Designing a nanobody against an elapid DUF4939 protein

How do you cover an oily patch of protein when charged side chains sit right beside it? That is the problem posed by this site on a DUF4939 domain-containing protein from Elapidae, a family of snakes. Its helices and loops present phenylalanines, methionine and isoleucine among acidic and basic residues. A binder has to shield the hydrophobic groups from water without burying a charge that has no partner.

The target sequence, which may be a single domain of the protein: NEGGGRVSKLALPPAPPVRKSPVSMPEKFSGQMDKFPAFMGQCQLFISLRPEDFPTDRSKVGFMISLLTGQAANSATPLLVQDSPLLNHFQGFLQQMRVIWLHSESFWIKS

The starting binder, a 113-residue nanobody: EVQLVESGGGVVQPGGSLRLSCVASRIISSLDFMAWYRQTPGNQRDWLATIFSGDITIYADSVKGRFTVSRDNAKNTVYLQMNSLRPEDTALYYCRDLERGYWGQGTLVTVSS

All structures and effects on binding described here are computed predictions, not measurements. Residues are numbered sequentially along each chain, without an antibody numbering scheme.

At the start, all three of the nanobody's binding loops, or CDRs, touch the site. In CDR1, Phe33 rests against the target's Met25, Phe46, Phe54 and Phe63. In CDR2, Phe52, Ser53, Ile56 and Ile58 line the target helix that carries Arg58 through Ser66. In CDR3, Arg96 forms a salt bridge with target Asp53. The framework contributes too: Tyr37 hydrogen-bonds to the backbone of target Glu52, and Trp47 lies against target Pro55.

Each step applies binder edits, chosen by a script, to the best design so far. They carry forward only if the prediction improves.

1. Q: What happens with I58L, R96K and Y102G? A: Together they are predicted to diminish binding. Binder Ile58 originally lies against target Arg58 and Ser59, Arg96 pairs with target Asp53, and Tyr102 has no stable contact. Leucine moves a branch point, while lysine keeps the charge but lacks arginine's broad hydrogen-bonding tip. Either could loosen the fit, as could a flexible glycine, but the variant cannot be placed reliably and the edits cannot be separated.

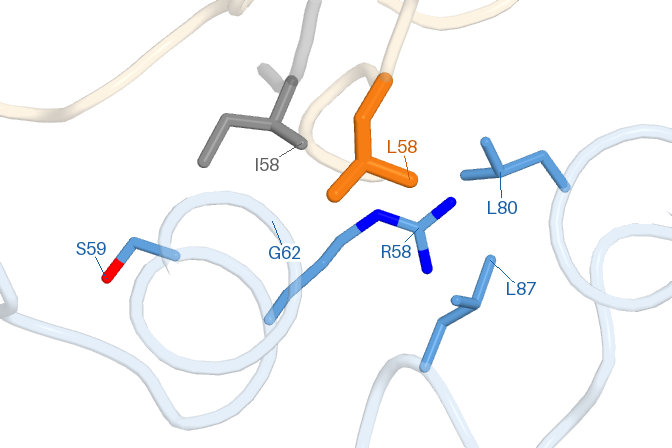
I58L beside target Arg58, Ser59 and Gly62, with the old side chain in gray, the new one in orange and target residues in blue. The close-ups each come from a single predicted structure, whose polar contacts are dashed; the text follows the consensus of the predictions, so the two can differ.

2. Q: How do F33I, F52L and Y102N fare? A: This set is predicted to diminish binding sharply. It removes the binder's Phe33 ring from the target's methionine and phenylalanine cluster, and its Phe52 ring from target Gly62, Phe63 and Ser66. Isoleucine and leucine are still hydrophobic, but may cover these surfaces less fully. That remains an inference, since no dependable new contacts emerge and binder position 102 changes too.

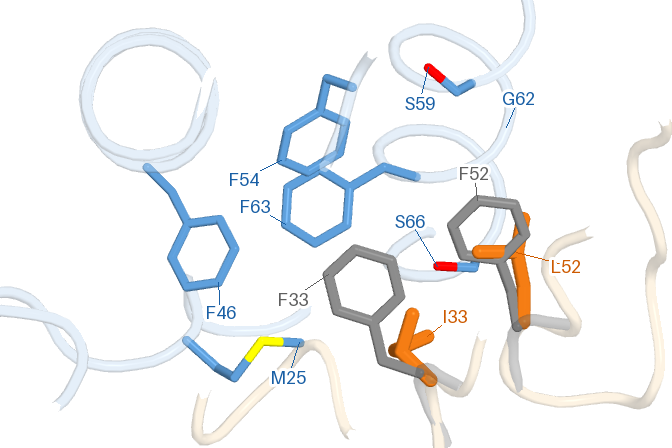
F33I and F52L, laid onto the earlier design's pose, among target Met25, Phe46, Phe54, Gly62 and Phe63.

3. Q: What does F52W do on its own? A: It is predicted to diminish binding greatly. Binder Phe52 sits over target Gly62, whose lack of a side chain leaves room for a ring on the helix surface. Tryptophan's larger double ring may not fit there with the rest of the binder as it stands, though its actual placement is uncertain.

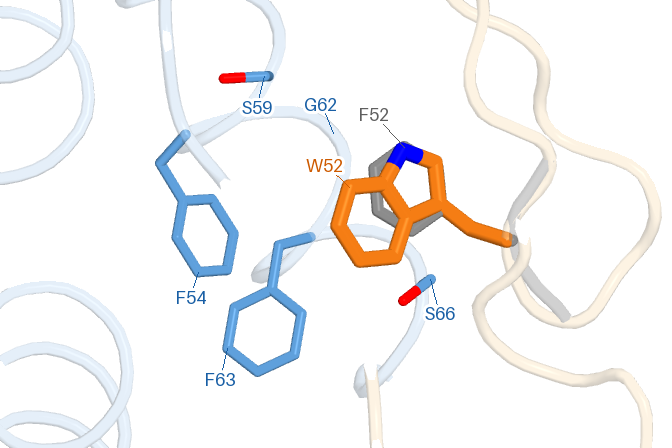
F52W, overlaid on the earlier pose, near target Phe54, Ser59, Gly62, Phe63 and Ser66.

4. Q: And F33N, S53L and G101F? A: Predicted binding is much diminished, with no clear docking arrangement. A small polar asparagine replaces binder Phe33 at the hydrophobic cluster. Leucine removes the hydroxyl of binder Ser53, a residue that hydrogen-bonds to the backbone of target Ser66. Binder Gly101 has no regular partner, but a bulky ring there could reshape CDR3. Any of these might contribute.

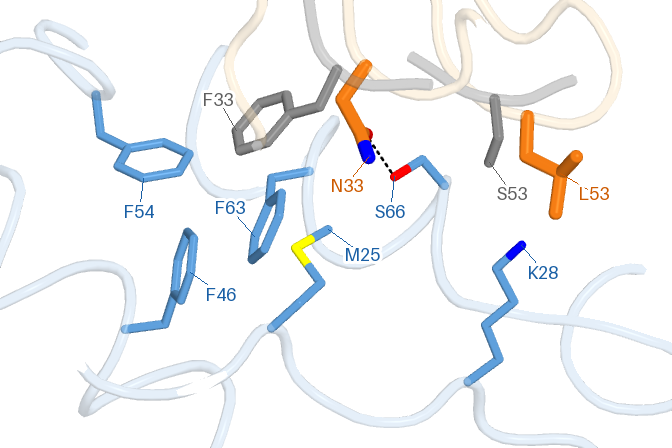
F33N and S53L with target Met25, Lys28, Phe46, Phe54, Phe63 and Ser66.

5. Q: What is the effect of F33D alone? A: This single edit is predicted to diminish binding severely. The binder trades a ring that touches target Met25, Phe46, Phe54 and Phe63 for a short, negatively charged side chain, and no longer settles convincingly on the target. The likely cost is twofold: hydrophobic contact is lost, and a carboxylate would have to shed water among groups that cannot compensate it.

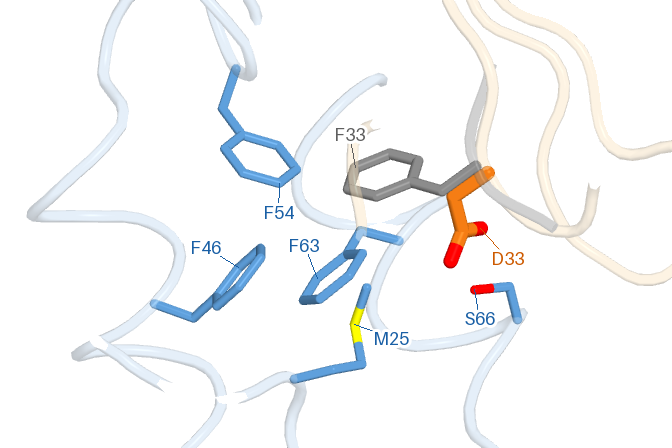
F33D with target Met25, Phe46, Phe54 and Phe63.

6. Q: What about F33Y, R96M and E99D? A: The trio is predicted to diminish binding by a wide margin. Tyrosine keeps the binder's ring at position 33 but brings a hydroxyl into oily surroundings. Methionine cannot reproduce the salt bridge from binder Arg96 to target Asp53, and aspartate shortens binder Glu99, which leans on target Met25. Each is a plausible liability, and there is no trustworthy structure to tell them apart.

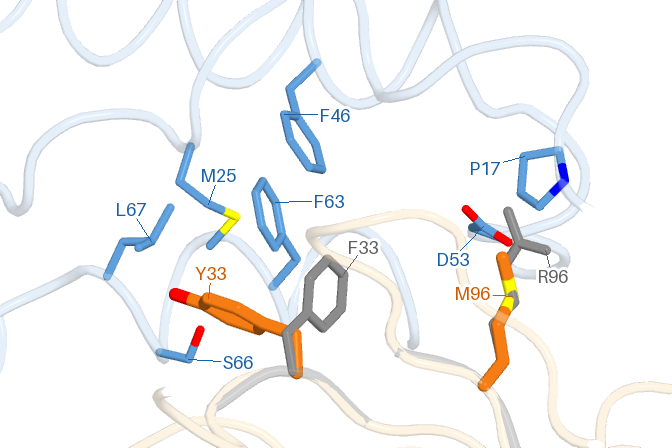
F33Y and R96M, superimposed on the earlier pose, near target Met25, Phe46, Asp53 and Phe63.

7. Q: How does the design respond to F52V? A: Binding is predicted to diminish steeply. Valine is short and branched, so it probably cannot span target Gly62, Phe63 and Ser66 as the binder's phenylalanine does. Its own contacts are unresolved. Taken with step 3, this suggests that shape matters at this position as well as hydrophobicity.

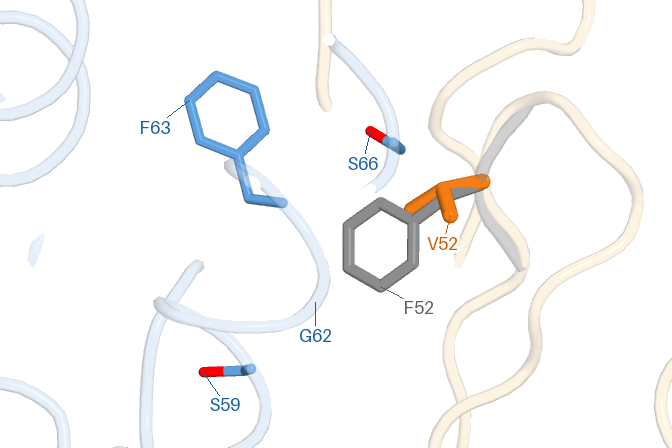
F52V, laid onto the earlier pose, beside target Ser59, Gly62, Phe63 and Ser66.

8. Q: What follows from I56R? A: The edit is predicted to diminish binding strongly. Binder Ile56 presses a compact hydrocarbon side chain against target Ile65 and Ser66. Arginine is long and charged, which may suit that surface poorly, particularly with the target's positive Arg58 nearby. Where the arginine ends up is unclear.

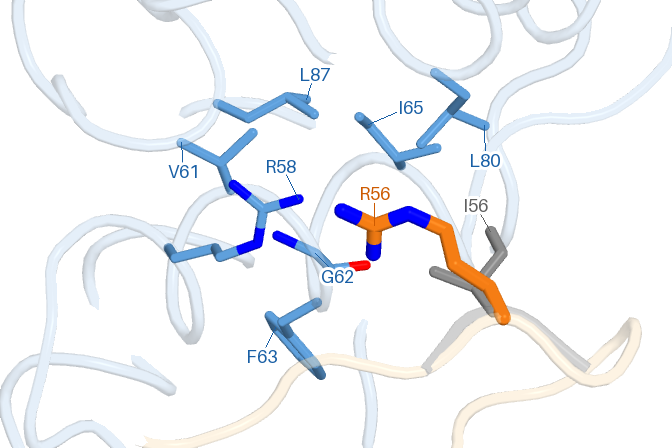
I56R, overlaid on the earlier pose, near target Arg58, Val61, Gly62 and Ile65.

9. Q: Where does L98Y lead? A: It is predicted to diminish binding, so the starting sequence is still the best design so far. Binder Leu98 touches target Asp53, the salt-bridge partner of binder Arg96. A large, rigid tyrosine might crowd that arrangement, although the modelled complex is too uncertain to show it.

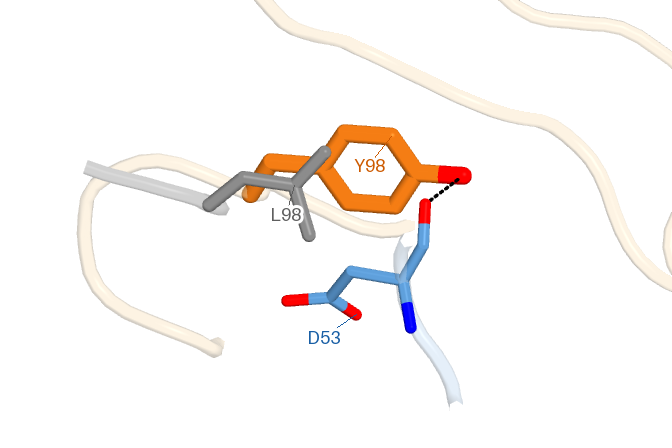
L98Y next to target Asp53.

10. Q: What does R100W do? A: It is predicted to boost binding, and this variant becomes the best design so far. Binder Arg100 in CDR3 has no lasting contact, whereas tryptophan just grazes target Arg19, Lys20 and Ser21. The nanobody also shifts on the target, and its Phe33 loses touch with target Phe54. Such light new contacts do not clearly explain the gain, which may owe something to the shift.

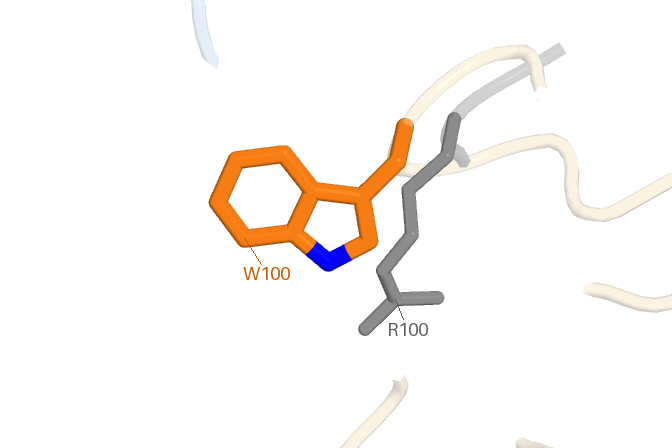
R100W, with no target residue close enough to be drawn.

11. Q: What comes of S53L, W100F and Y102H? A: These edits are predicted to diminish binding heavily. In the shifted arrangement, binder Ser53 brushes target Lys28 and Ser66, Trp100 skims target Arg19 through Ser21, and Tyr102 now rests on target Val18. The variant enlarges the first side chain and shrinks both aromatics, and its position on the target becomes ambiguous. The modest old contacts do not readily explain so large a drop.

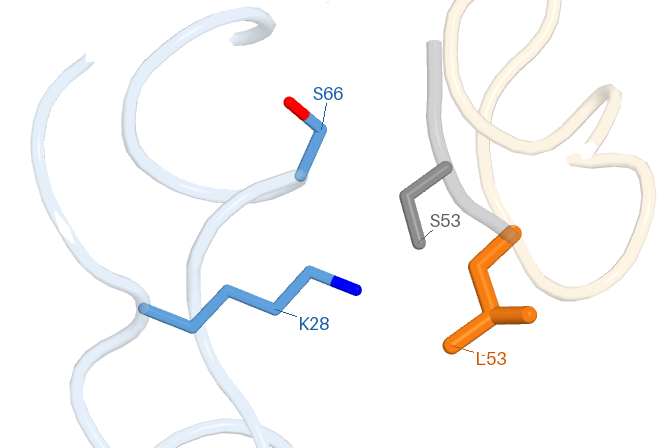
S53L with target Lys28 and Ser66.

12. Q: How about F33Y, I56F and I58L? A: Predicted binding diminishes drastically. Going in, binder Phe33 contacts target Met25, Phe63 and Leu67, while the two isoleucines follow the target helix at Arg58, Ser59, Ile65 and Ser66. The replacements look conservative, yet yield no reliable complex. An added hydroxyl or altered branching may be enough to spoil a close fit, but none of these edits is tested alone.

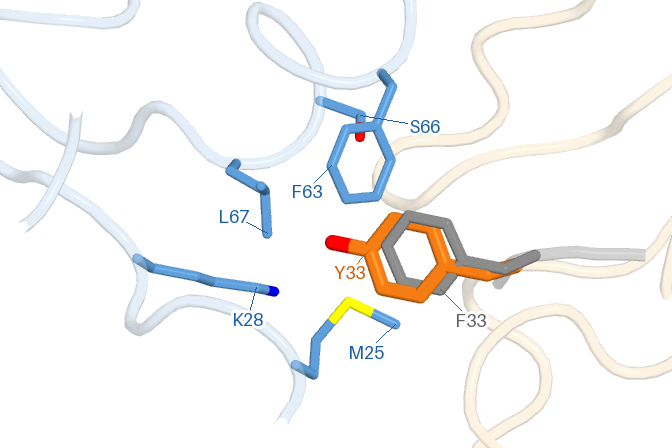
F33Y among target Met25, Lys28, Phe63, Ser66 and Leu67.

13. Q: What happens with I58Y, E99Y and G101A? A: The combination is predicted to diminish binding greatly. Bulky rings replace binder Ile58, against target Arg58 and Ser59, and binder Glu99, against target Met25. Alanine restricts the backbone at binder position 101, which has no consistent contact. Crowding or a changed loop shape could be responsible, though the new contacts cannot be established.

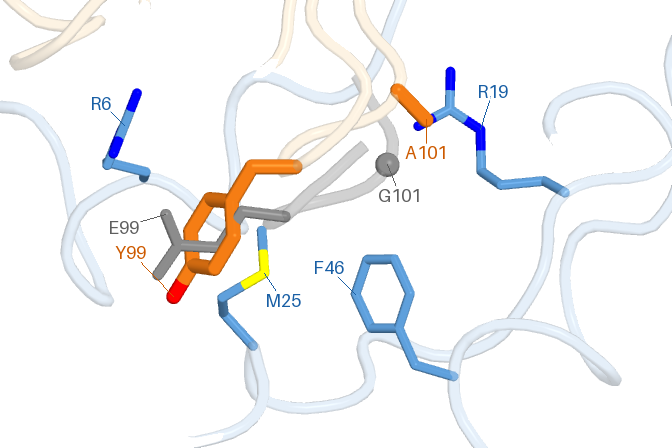
E99Y and G101A with target Arg6, Arg19, Met25 and Phe46.

14. Q: How do F52W, S53L and L98I fare? A: They are predicted to boost binding greatly, and all three join Trp100 in the best design so far. Binder Trp52 keeps the old ring's contacts with target Gly62 and Phe63, exchanges Ser66 for Phe54, and hydrogen-bonds to the backbone of target Ser59. Binder Leu53 settles against target Ser66, which the serine only brushed. Binder Ile98 gives up a backbone hydrogen bond to target Arg50, but stays on Asp53 and reaches Phe46. Elsewhere, binder Trp47 gains contact with target Thr56, and binder Tyr102 with target Lys20. Since F52W alone fares badly in step 3, and S53L appears in the rejected steps 4 and 11, context seems to matter. The accompanying edits or the earlier shift may let the larger ring fit, and no single edit can take the credit.

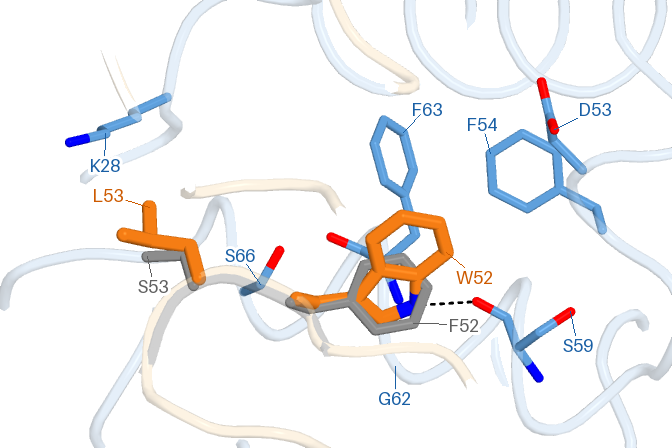
F52W and S53L, with the old binder laid onto the new pose, near target Phe54, Ser59, Gly62, Phe63 and Ser66.

15. Q: What is the effect of F33M, I58K and W100D? A: Binding is predicted to diminish sharply, and no credible arrangement emerges. Flexible methionine replaces the binder's ring against target Met25, Phe63 and Leu67, and lysine brings a positive charge to a position touching target Arg58. Aspartate replaces binder Trp100, which by now lies on target Arg19 and shares a backbone-to-backbone hydrogen bond with target Lys20. Lost packing and charge repulsion are both reasonable suspects.

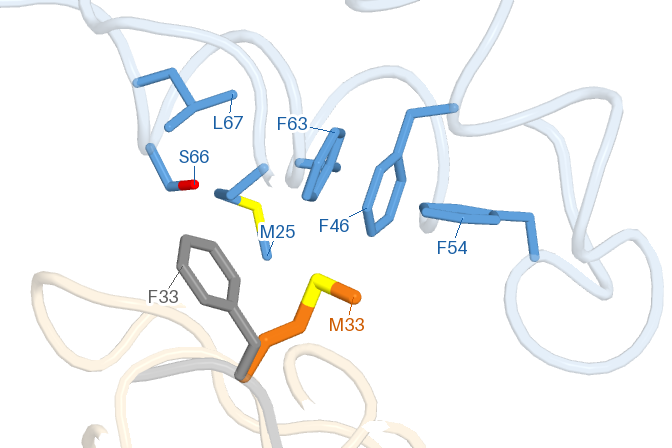
F33M, superimposed on the earlier pose, among target Met25, Phe46, Phe54, Phe63 and Leu67.

16. Q: What about S30N, L31I and W100R? A: This set is predicted to boost binding and is kept. Binder positions 30 and 31 in CDR1 have no persistent target contact before or after, and restoring Arg100 gives up the contacts with target Arg19 and Lys20. Binder Ile27 also leaves target Pro17, binder Leu53 leaves target Ser66, and binder Glu99 loses a backbone hydrogen bond to target Arg19. The contacts therefore do not explain the gain. An indirect effect on loop shape is possible.

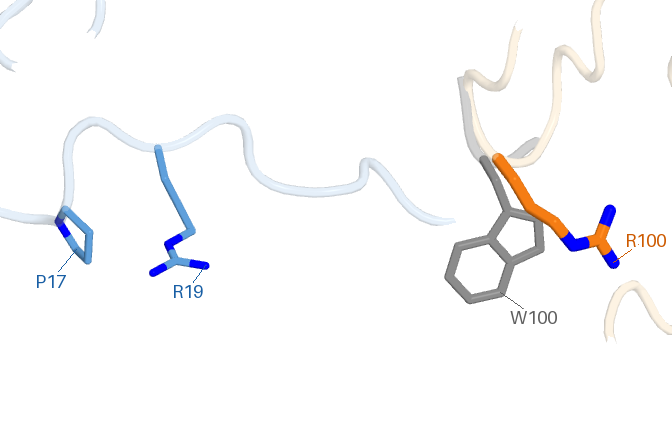
W100R with target Pro17 and Arg19.

The design from step 16 is the best overall. It differs from the start by S30N, L31I, F52W, S53L and L98I, with position 100 back at its original arginine. Its interface is confidently modelled, and its predicted binding is far better than that of the starting nanobody.

The final sequence: EVQLVESGGGVVQPGGSLRLSCVASRIISNIDFMAWYRQTPGNQRDWLATIWLGDITIYADSVKGRFTVSRDNAKNTVYLQMNSLRPEDTALYYCRDIERGYWGQGTLVTVSS

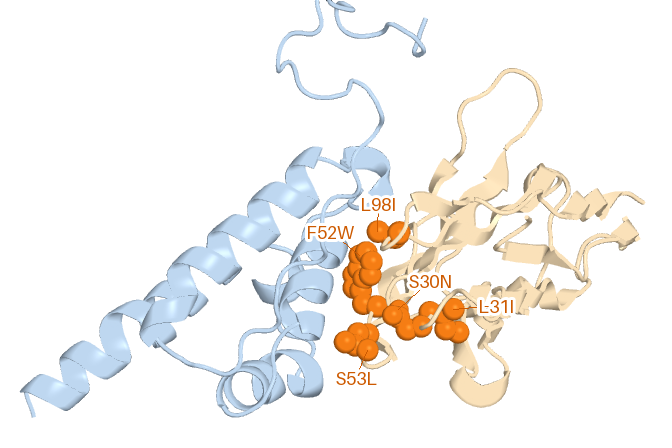
The whole final complex, with the target in pale blue, the binder in pale orange and the side chains that differ from the start as orange spheres.

So what does this target want from a binder? The predictions favor aromatic rings on its hydrophobic patch. Binder Phe33 covers target Met25, Phe63 and Leu67, and every variant that replaces it does far worse, although only aspartate is tested alone. Binder position 52 needs a ring over target Gly62 and Phe63. Tryptophan adds a hydrogen bond there, but is favored only in designs that also carry Leu53 and Ile98.

Around those rings, the predictions favor keeping the binder's compact Ile56 and Ile58 along the target helix, and an aliphatic side chain at position 98, beside target Phe46 and Asp53. The target's acidic residues keep polar partners: binder Arg96 forms a salt bridge with Asp53, and binder Tyr37 hydrogen-bonds to Asp53 and the Glu52 backbone. Binder Trp47 on target Pro55 and Thr56, and binder Glu99 on target Met25, complete the interface, though none of these four binder residues is tested individually.

The clearest things to avoid in the binder, as predicted from single edits, are aspartate at 33, valine at 52, arginine at 56 and tyrosine at 98. Extra contact with target Pro17 through Ser21 appears dispensable, so the predictions favor a close fit on the hydrophobic patch over simply touching more of the target.